Target, the excreted virulence factor EspC from Streptosporangiales (possibly one domain of it): MSELETRLNEMRADVETWQQVAAEMHTAAQTVAGLKGVQSAFGYLGRQAEADTTYATLNDTLHSLAQQANTIFKDVEGKLNRVIRVYEGKEAQNRQLVSDVKEGWNF

Starting design, a 71-residue minibinder: QSNKSLFMKIYFLSIEVMKAPNASRDELEDLLRKLEEAREALKESNMGKKIKSDLFDAIDESMTLVKIFMQ

Predicted complex (target, then binder):
């Protein structure tokens, strides 16, 4: 019982950590969206096409990274919540599910 | 966990670069140093291939912008 409670607390901490990452990524994605076109608005004397192109490309790269992280995050969170429910007696125990959650942490 | 930390470090560094076209030369040099360190850490990481490739792109694009901002 004490060991089970410790493991459940560790898993809840992991869920909270992933929720924090999702919140940070959501805020960051809003910041990135707000930066689109900003560089061209600042008093760039003789604005460089290379700067504009690279800025737009980085914006797209960060958007793609946020989407990939969100997908991974939601999958891991869902699997962790199922493992927690198994330990609380709400679902049949599944050793494969626990193994899959551990592997999802190493993306 | 170290992959998550490294991902977030690179992502937020890239955002700082996008917000820094008027940063001082000292601040830009610091950003470049942090990007180079992150690049080395990413090279040694075991992240998935697609994410690792996109993170390298973000670093390289960020470093390109920093160098442009230093001109």
């Amino acid at each position: 019982m004490s060991e089970l409670e410790t493991r459940l607390n560790e898993m809840r901490a992991d869920v909270e950590t992933w929720q924090q990452v999702a919140a940070e990524m959501h805020t960051a994605a809003q910041t990135v969206a707000g930066l689109k076109g900003v560089q061209s608005a600042f008093g760039y004397l003789g604005r460089q096409a290379e700067a504009d192109t690279t800025y737009a490309t980085l914006n797209d790269t960060l958007h793609s990274l946020a989407q990939q992280a969100n997908t991974i995050f939601k999958d891991v969170e869902g699997k962790l919540n199922r493992v927690i429910r198994v330990y609380e007696g709400k679902e049949a125990q599944n050793r494969q599910l626990v193994s899959d959650v551990k592997e999802g942490w190493n993306f | 966990q170290s992959n998550k930390s490294l991902f977030m470090k690179i992502y937020f560094l890239s955002i700082e670069v996008m917000k820094a076209p008027n940063a001082s030369r000292d601040e830009l040099e610091d950003l470049l140093r942090k990007l180079e360190e992150a690049r080395e850490a990413l090279k040694e990481s075991n992240m998935g291939k697609k994410i690792k490739s996109d993170l390298f792109d973000a670093i390289d694009e960020s470093m390109t912008l920093v160098k442009i901002f230093m001109q």

The site is a largely helical, hydrophobic face of EspC. The binder's first helix lies along target Trp18, Val21, Met25, Ala28, Leu58 and Leu62. Its third helix covers target residues from Glu50 to Gln68, and a binder loop meets the target's terminal Phe107. All structures and outcomes here are computed, and none has been checked by experiment.

The first mutant combines N3Y and M8W in the first helix, where Asn3 grazes target Asn106 and Phe107 and Met8 rests on target Val21. It is predicted to bind as well as the working design, which for now is the starting sequence. Tyr3 finds no steady partner, while Trp8 reaches target Met25 as well as Val21, to no evident benefit. Neither substitution is kept.

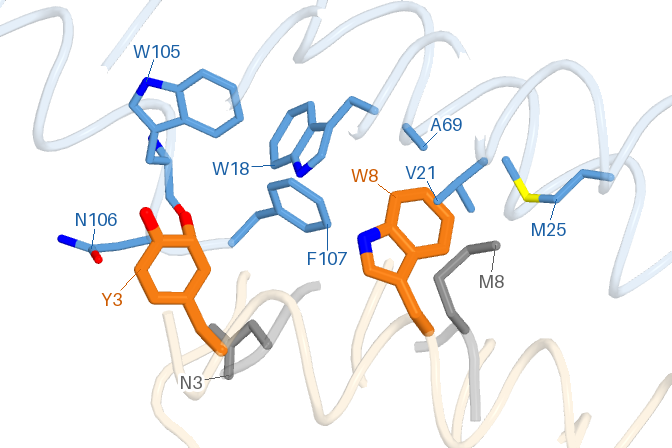
N3Y and M8W near target Val21, Met25 and Phe107, with old side chains in gray, new ones in orange and target residues in blue. In every panel, a dashed line is a polar contact in that particular model; some don't hold up in repeat predictions, and the text doesn't count them.

M47S shortens a loop residue that leans on target Phe107. The predicted call is no difference. Ser47 has no lasting contact, which suggests that the methionine contributes little. The working design is unchanged.

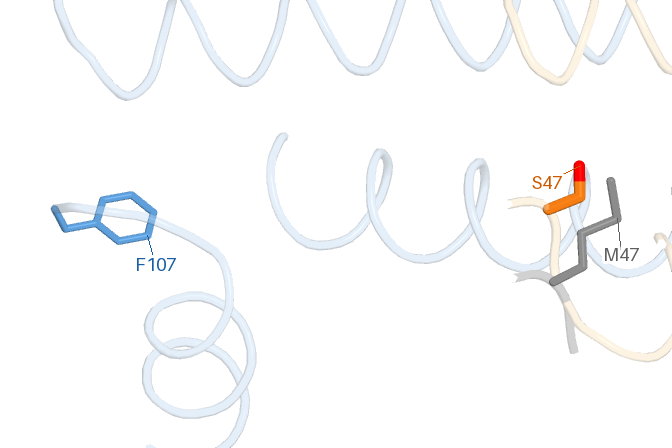
M47S beside target Phe107.

Consider M8W alone, again replacing the methionine on target Val21. Predicted affinity is neither raised nor lowered. The tryptophan still lies on Val21, and binder Lys50 now touches target Gln68. There seems to be room for a large ring but no reward for it, so Met8 stays.

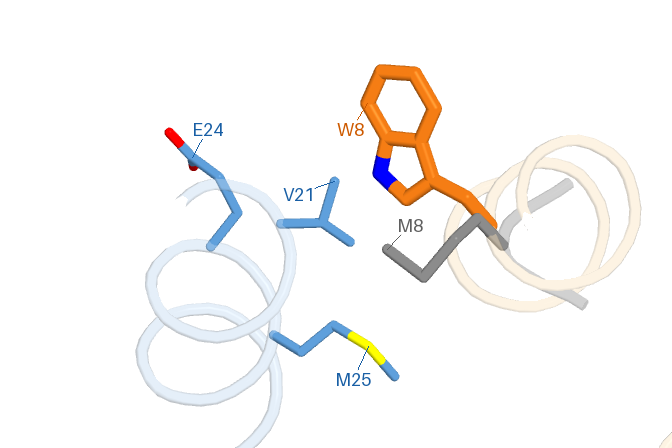
M8W with target Val21, Glu24 and Met25.

D57S and T64S alter the third helix, where Asp57 brushes target Thr61 and Thr64 sits against target Thr54. In this model, they leave the binder no better or worse at binding. Both serines only skim those threonines, so these contacts are probably peripheral. Neither is adopted.

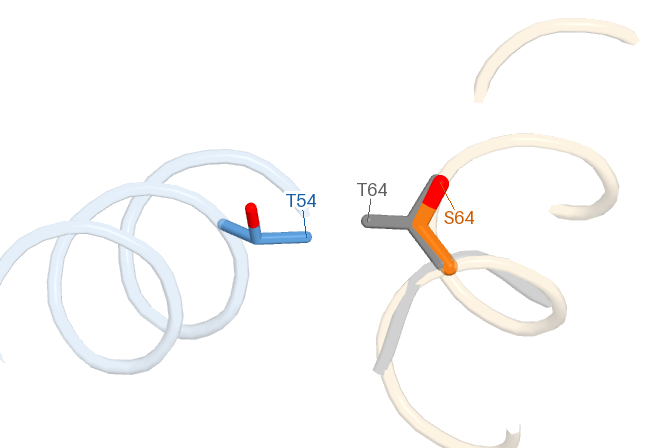
T64S next to target Thr54.

Next come F7A and E61D. Binder Phe7 contacts target Met25, Leu65 and Ala69, while Glu61 lies on target Thr57 and Leu58 and hydrogen-bonds to Thr61. The pair is predicted to be unfavorable for binding. Ala7 has no stable contact, and Asp61 touches target Thr54 and Leu58 without the hydrogen bond. Shorter side chains may leave the interface underfilled, though either substitution could be responsible. Both are dropped.

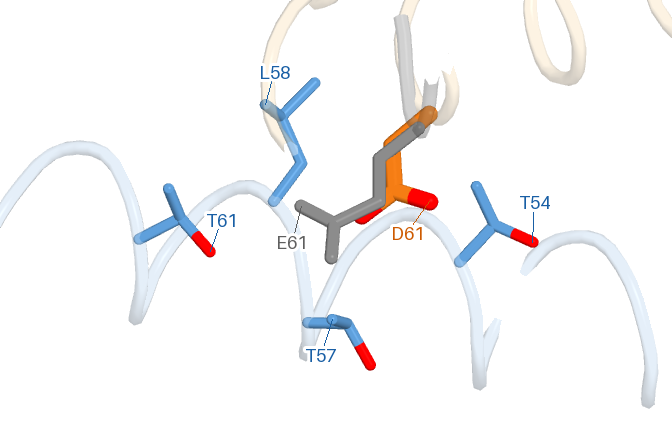
E61D among target Thr54, Thr57, Leu58 and Thr61.

G48Y adds a ring to a loop glycine whose backbone hydrogen-bonds to that of target Phe107. On this prediction, binding would be no different. Tyr48 preserves the bond and rests against Phe107, while binder Phe12 loses touch with target Glu24. A backbone bond needs no particular side chain, which may explain the tolerance. Gly48 remains.

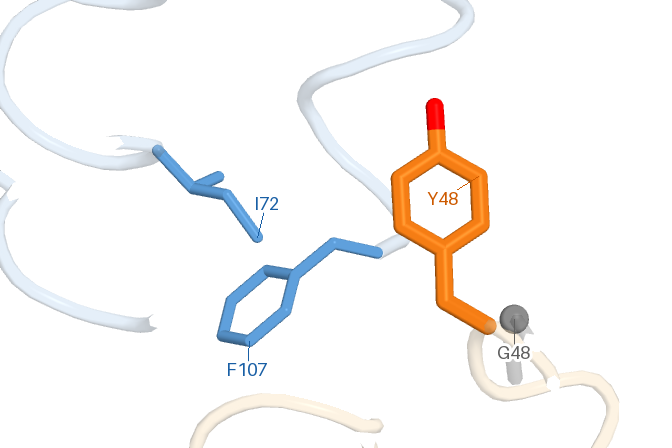
G48Y with target Ile72 and Phe107.

F7M replaces the ring lying against target Met25, Leu65 and Ala69. This mutant is predicted to be a stronger binder than the working design. Met7 contacts target Trp18 instead, and binder Leu65 picks up target Ala51. The contacts alone do not explain the gain, but a flexible hydrophobic chain may let the helix settle more comfortably. F7M joins the working design.

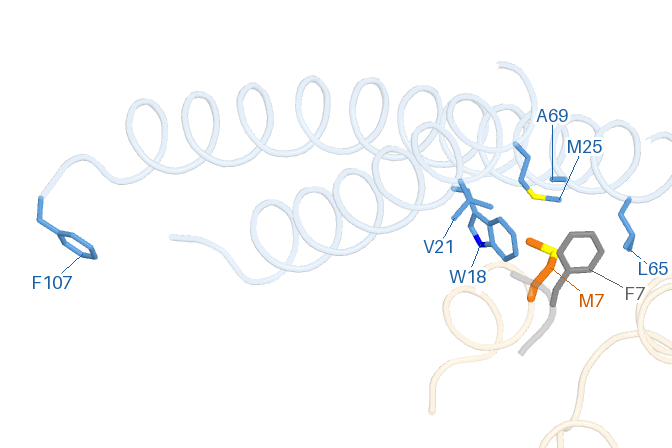
F7M amid target Trp18, Val21, Met25, Leu65, Ala69 and Phe107.

K19F and L55D change a lysine resting on target Leu35 and a leucine resting on target Leu65. The predicted call is much worse. The model finds no reliable bound arrangement, so there are no new contacts to read. Burying aspartate's charge against a leucine is a plausible cause, but Phe19 cannot be excluded. Both are discarded.

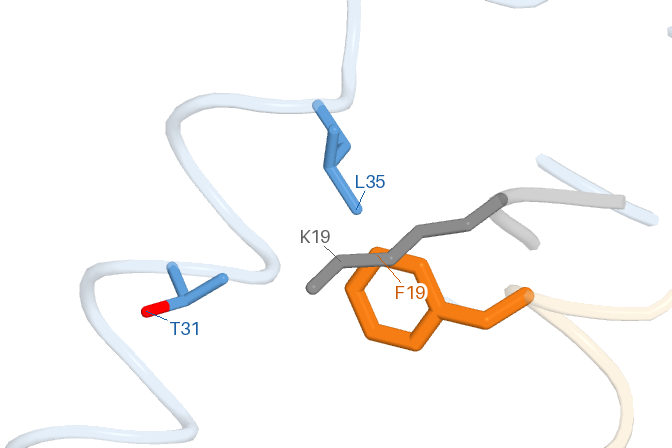
K19F near target Thr31 and Leu35.

Take E61M, at the glutamate that now spans target Thr54, Thr57 and Leu58 and hydrogen-bonds to Thr61. Predicted affinity holds level. Methionine lies against the same residues without the bond, implying that nonpolar contact can stand in for it. The substitution is not retained.

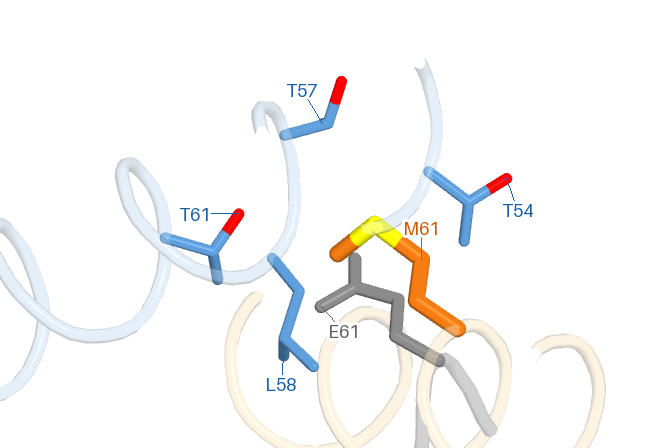
E61M with target Thr54, Thr57, Leu58 and Thr61.

M18L affects a first-helix methionine that touches target Leu35, Tyr55, Leu58 and Asn59, with a backbone hydrogen bond to Tyr55. In this model, the binder appears neither better nor worse for it. Leucine keeps all of these except Asn59, and binder Gln71 loses a hydrogen bond to target Arg47. The similar hydrophobic side chains seem interchangeable here, and Met18 stays.

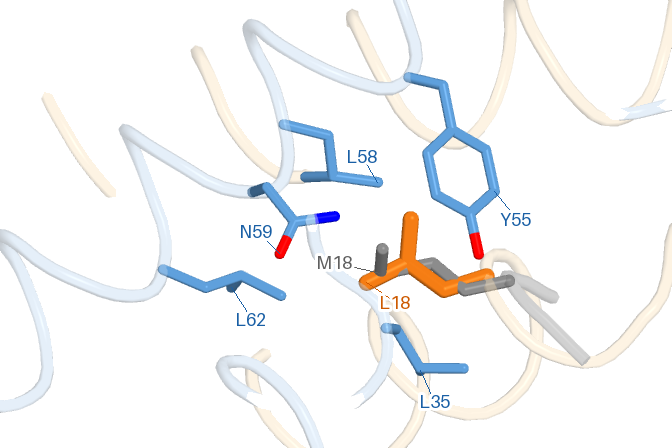
M18L among target Leu35, Tyr55, Leu58, Asn59 and Leu62.

E61L and I68F come together in the third helix. Glu61 holds its hydrogen bond to target Thr61, and Ile68 touches target Arg47, Glu50 and Ala51. The combination is predicted to be favorable for binding. Leu61 covers target Thr54, Thr57 and Leu58, while Phe68 lies on Arg47 and Ala51. Leucine may suit the threonines' methyl groups, and a flat ring can shelter the arginine's long side chain, but neither substitution is tested alone. Both enter the working design.

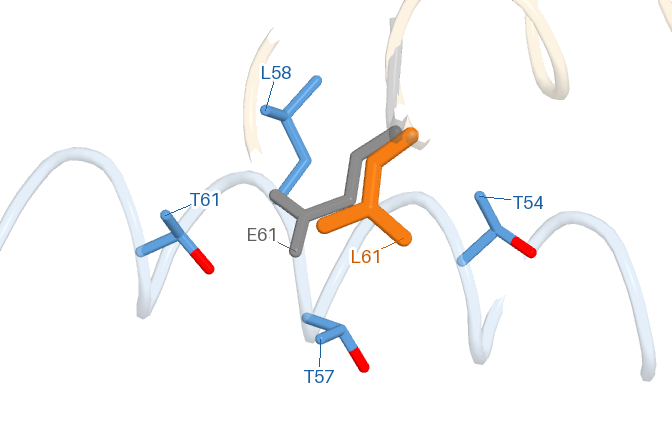
E61L against target Thr54, Thr57, Leu58 and Thr61.

K4M and L65R replace binder Lys4, on target Trp18 and Val21, and binder Leu65, on target Thr54 and Tyr55. On this prediction, they would make binding weaker. Met4 trades Val21 for target Trp105, and Arg65 keeps only Tyr55. A charged group may fit poorly where leucine sat, although Met4 could also contribute. Neither is carried forward.

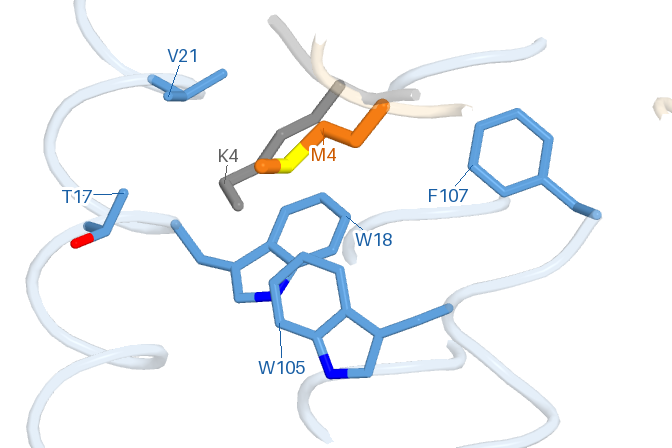
K4M near target Trp18, Val21, Trp105 and Phe107.

Y11I is paired with M18L. Binder Tyr11 stretches across target Met25, Ala28, Val32, Leu62 and Leu65 and hydrogen-bonds to the Leu62 backbone, while Met18 sits on target Leu35, Tyr55, Leu58 and Asn59. The mutant is a stronger predicted binder than the working design. Ile11 retains only Met25 and Leu65, but Leu18 adds target Leu62 and a backbone bond to Tyr55. Binder Lys4 and Met8 now reach target Phe73, and Met7 reaches target Phe107. Removing the bulky tyrosine may let the helix seat better. The earlier neutral result for M18L points toward Y11I, though that was in a different background. Both are kept.

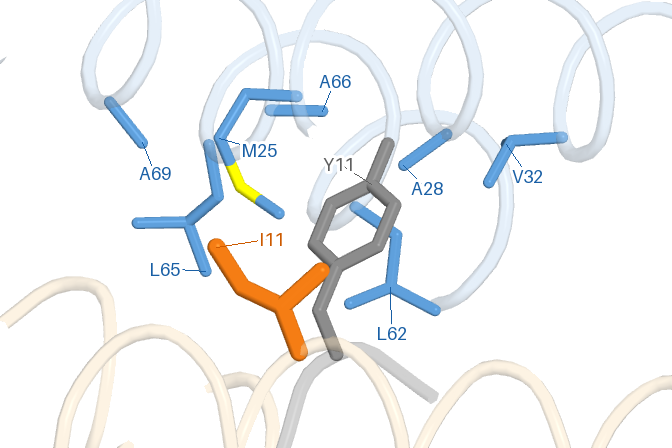
Y11I with target Met25, Ala28, Val32, Leu62 and Leu65.

F12I removes a ring that rests on target Met25. The predicted call is a tie. Isoleucine only grazes Met25, so the ring appears dispensable. The working design keeps Phe12.

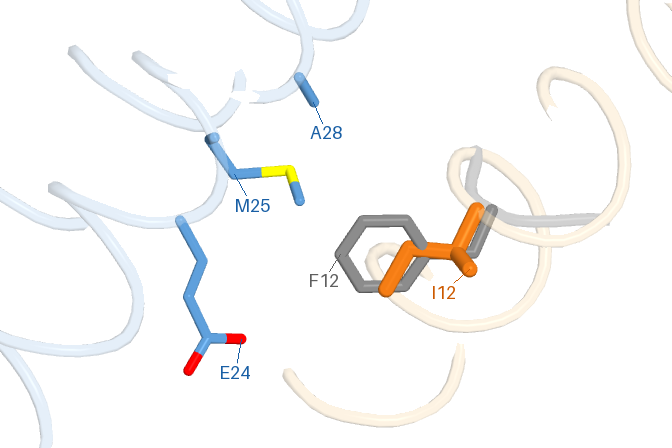
F12I beside target Glu24, Met25 and Ala28.

Now consider L18P, at the leucine nestled among target Leu35, Tyr55, Leu58, Asn59 and Leu62. Predicted affinity neither rises nor falls. Pro18 touches only Tyr55 and Leu58 and loses the backbone bond, while binder Leu65 gains target Phe42. The contacts do not explain this tolerance, though proline may disrupt less near the end of a helix. Leu18 stays.

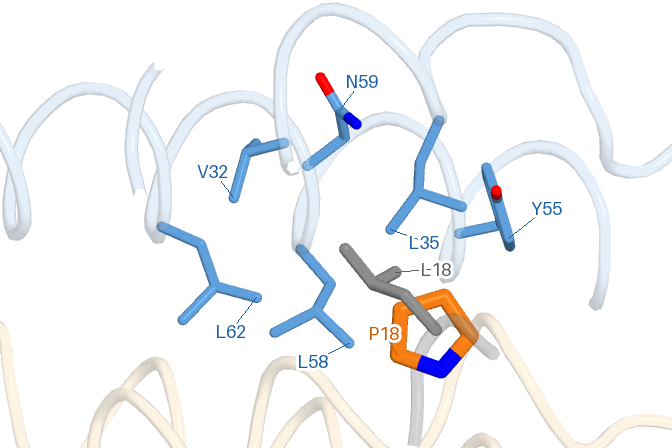
L18P among target Leu35, Tyr55, Leu58, Asn59 and Leu62.

P21A changes a loop proline with no steady target contact. In this model, the binder appears to bind about as before. Ala21 touches target Phe42, but binder Met7 loses target Phe107, and Leu18 loses target Asn59 and its bond to Tyr55. These shifts may offset each other, and the substitution is set aside.

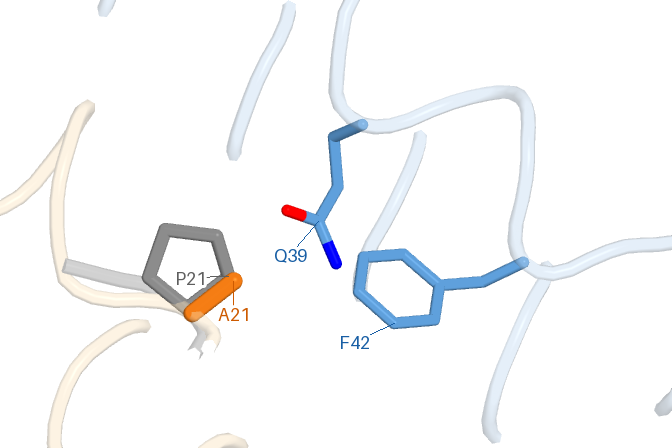
P21A near target Gln39 and Phe42.

F12N and L55Q put amides in place of binder Phe12, on target Met25, and binder Leu55, on target Leu65. Together they are predicted to be neutral for binding. Asn12 scarcely reaches Met25, while Gln55 still lies on Leu65. Position 55 therefore seems to accept a longer, uncharged polar side chain, consistent with the suspicion about aspartate's charge. Neither is adopted.

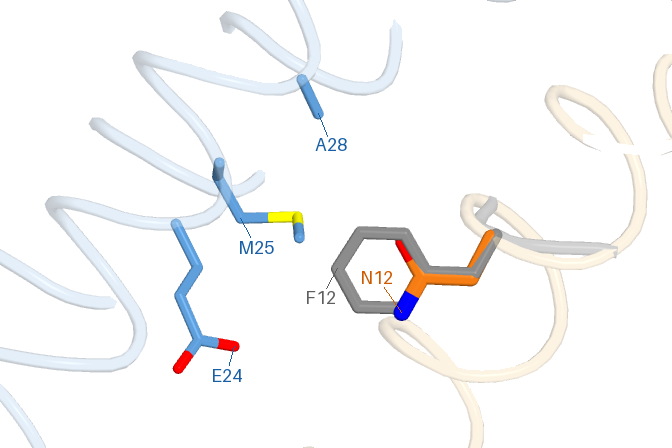
F12N with target Glu24, Met25 and Ala28.

The best design carries F7M, Y11I, M18L, E61L and I68F. It has a confidently modelled interface and is predicted to bind far better than the start.

Final design: QSNKSLMMKIIFLSIEVLKAPNASRDELEDLLRKLEEAREALKESNMGKKIKSDLFDAIDLSMTLVKFFMQ

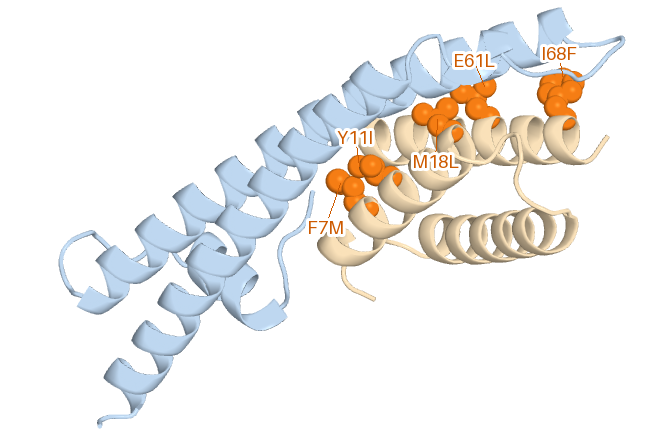
The final complex, with the target in pale blue, the binder in pale orange and side chains that differ from the start as orange spheres.

For this target, the predictions favor well-fitted hydrophobic side chains over sheer bulk. On the binder's first helix, they prefer methionine at 7, facing target Ala69, Phe73 and Phe107. They also favor isoleucine at 11, on target Met25 and Leu65, together with leucine at 18, by target Tyr55 and Leu58. On the third helix, they favor leucine at 61, over target Thr57 and Leu58, paired with phenylalanine at 68, against target Arg47 and Ala51. Hydrogen bonds from binder Asp54 to target Gln68 and from the Gly48 backbone to target Phe107 are present in both the starting and final designs.

Binder positions 3, 8, 12, 21, 47, 48, 57 and 64 accept the substitutions tried with no predicted gain. The changes to avoid are charges at binder positions 55 and 65 and shortened side chains at 7 and 61, with the caution that each of these fared poorly only as part of a double mutant.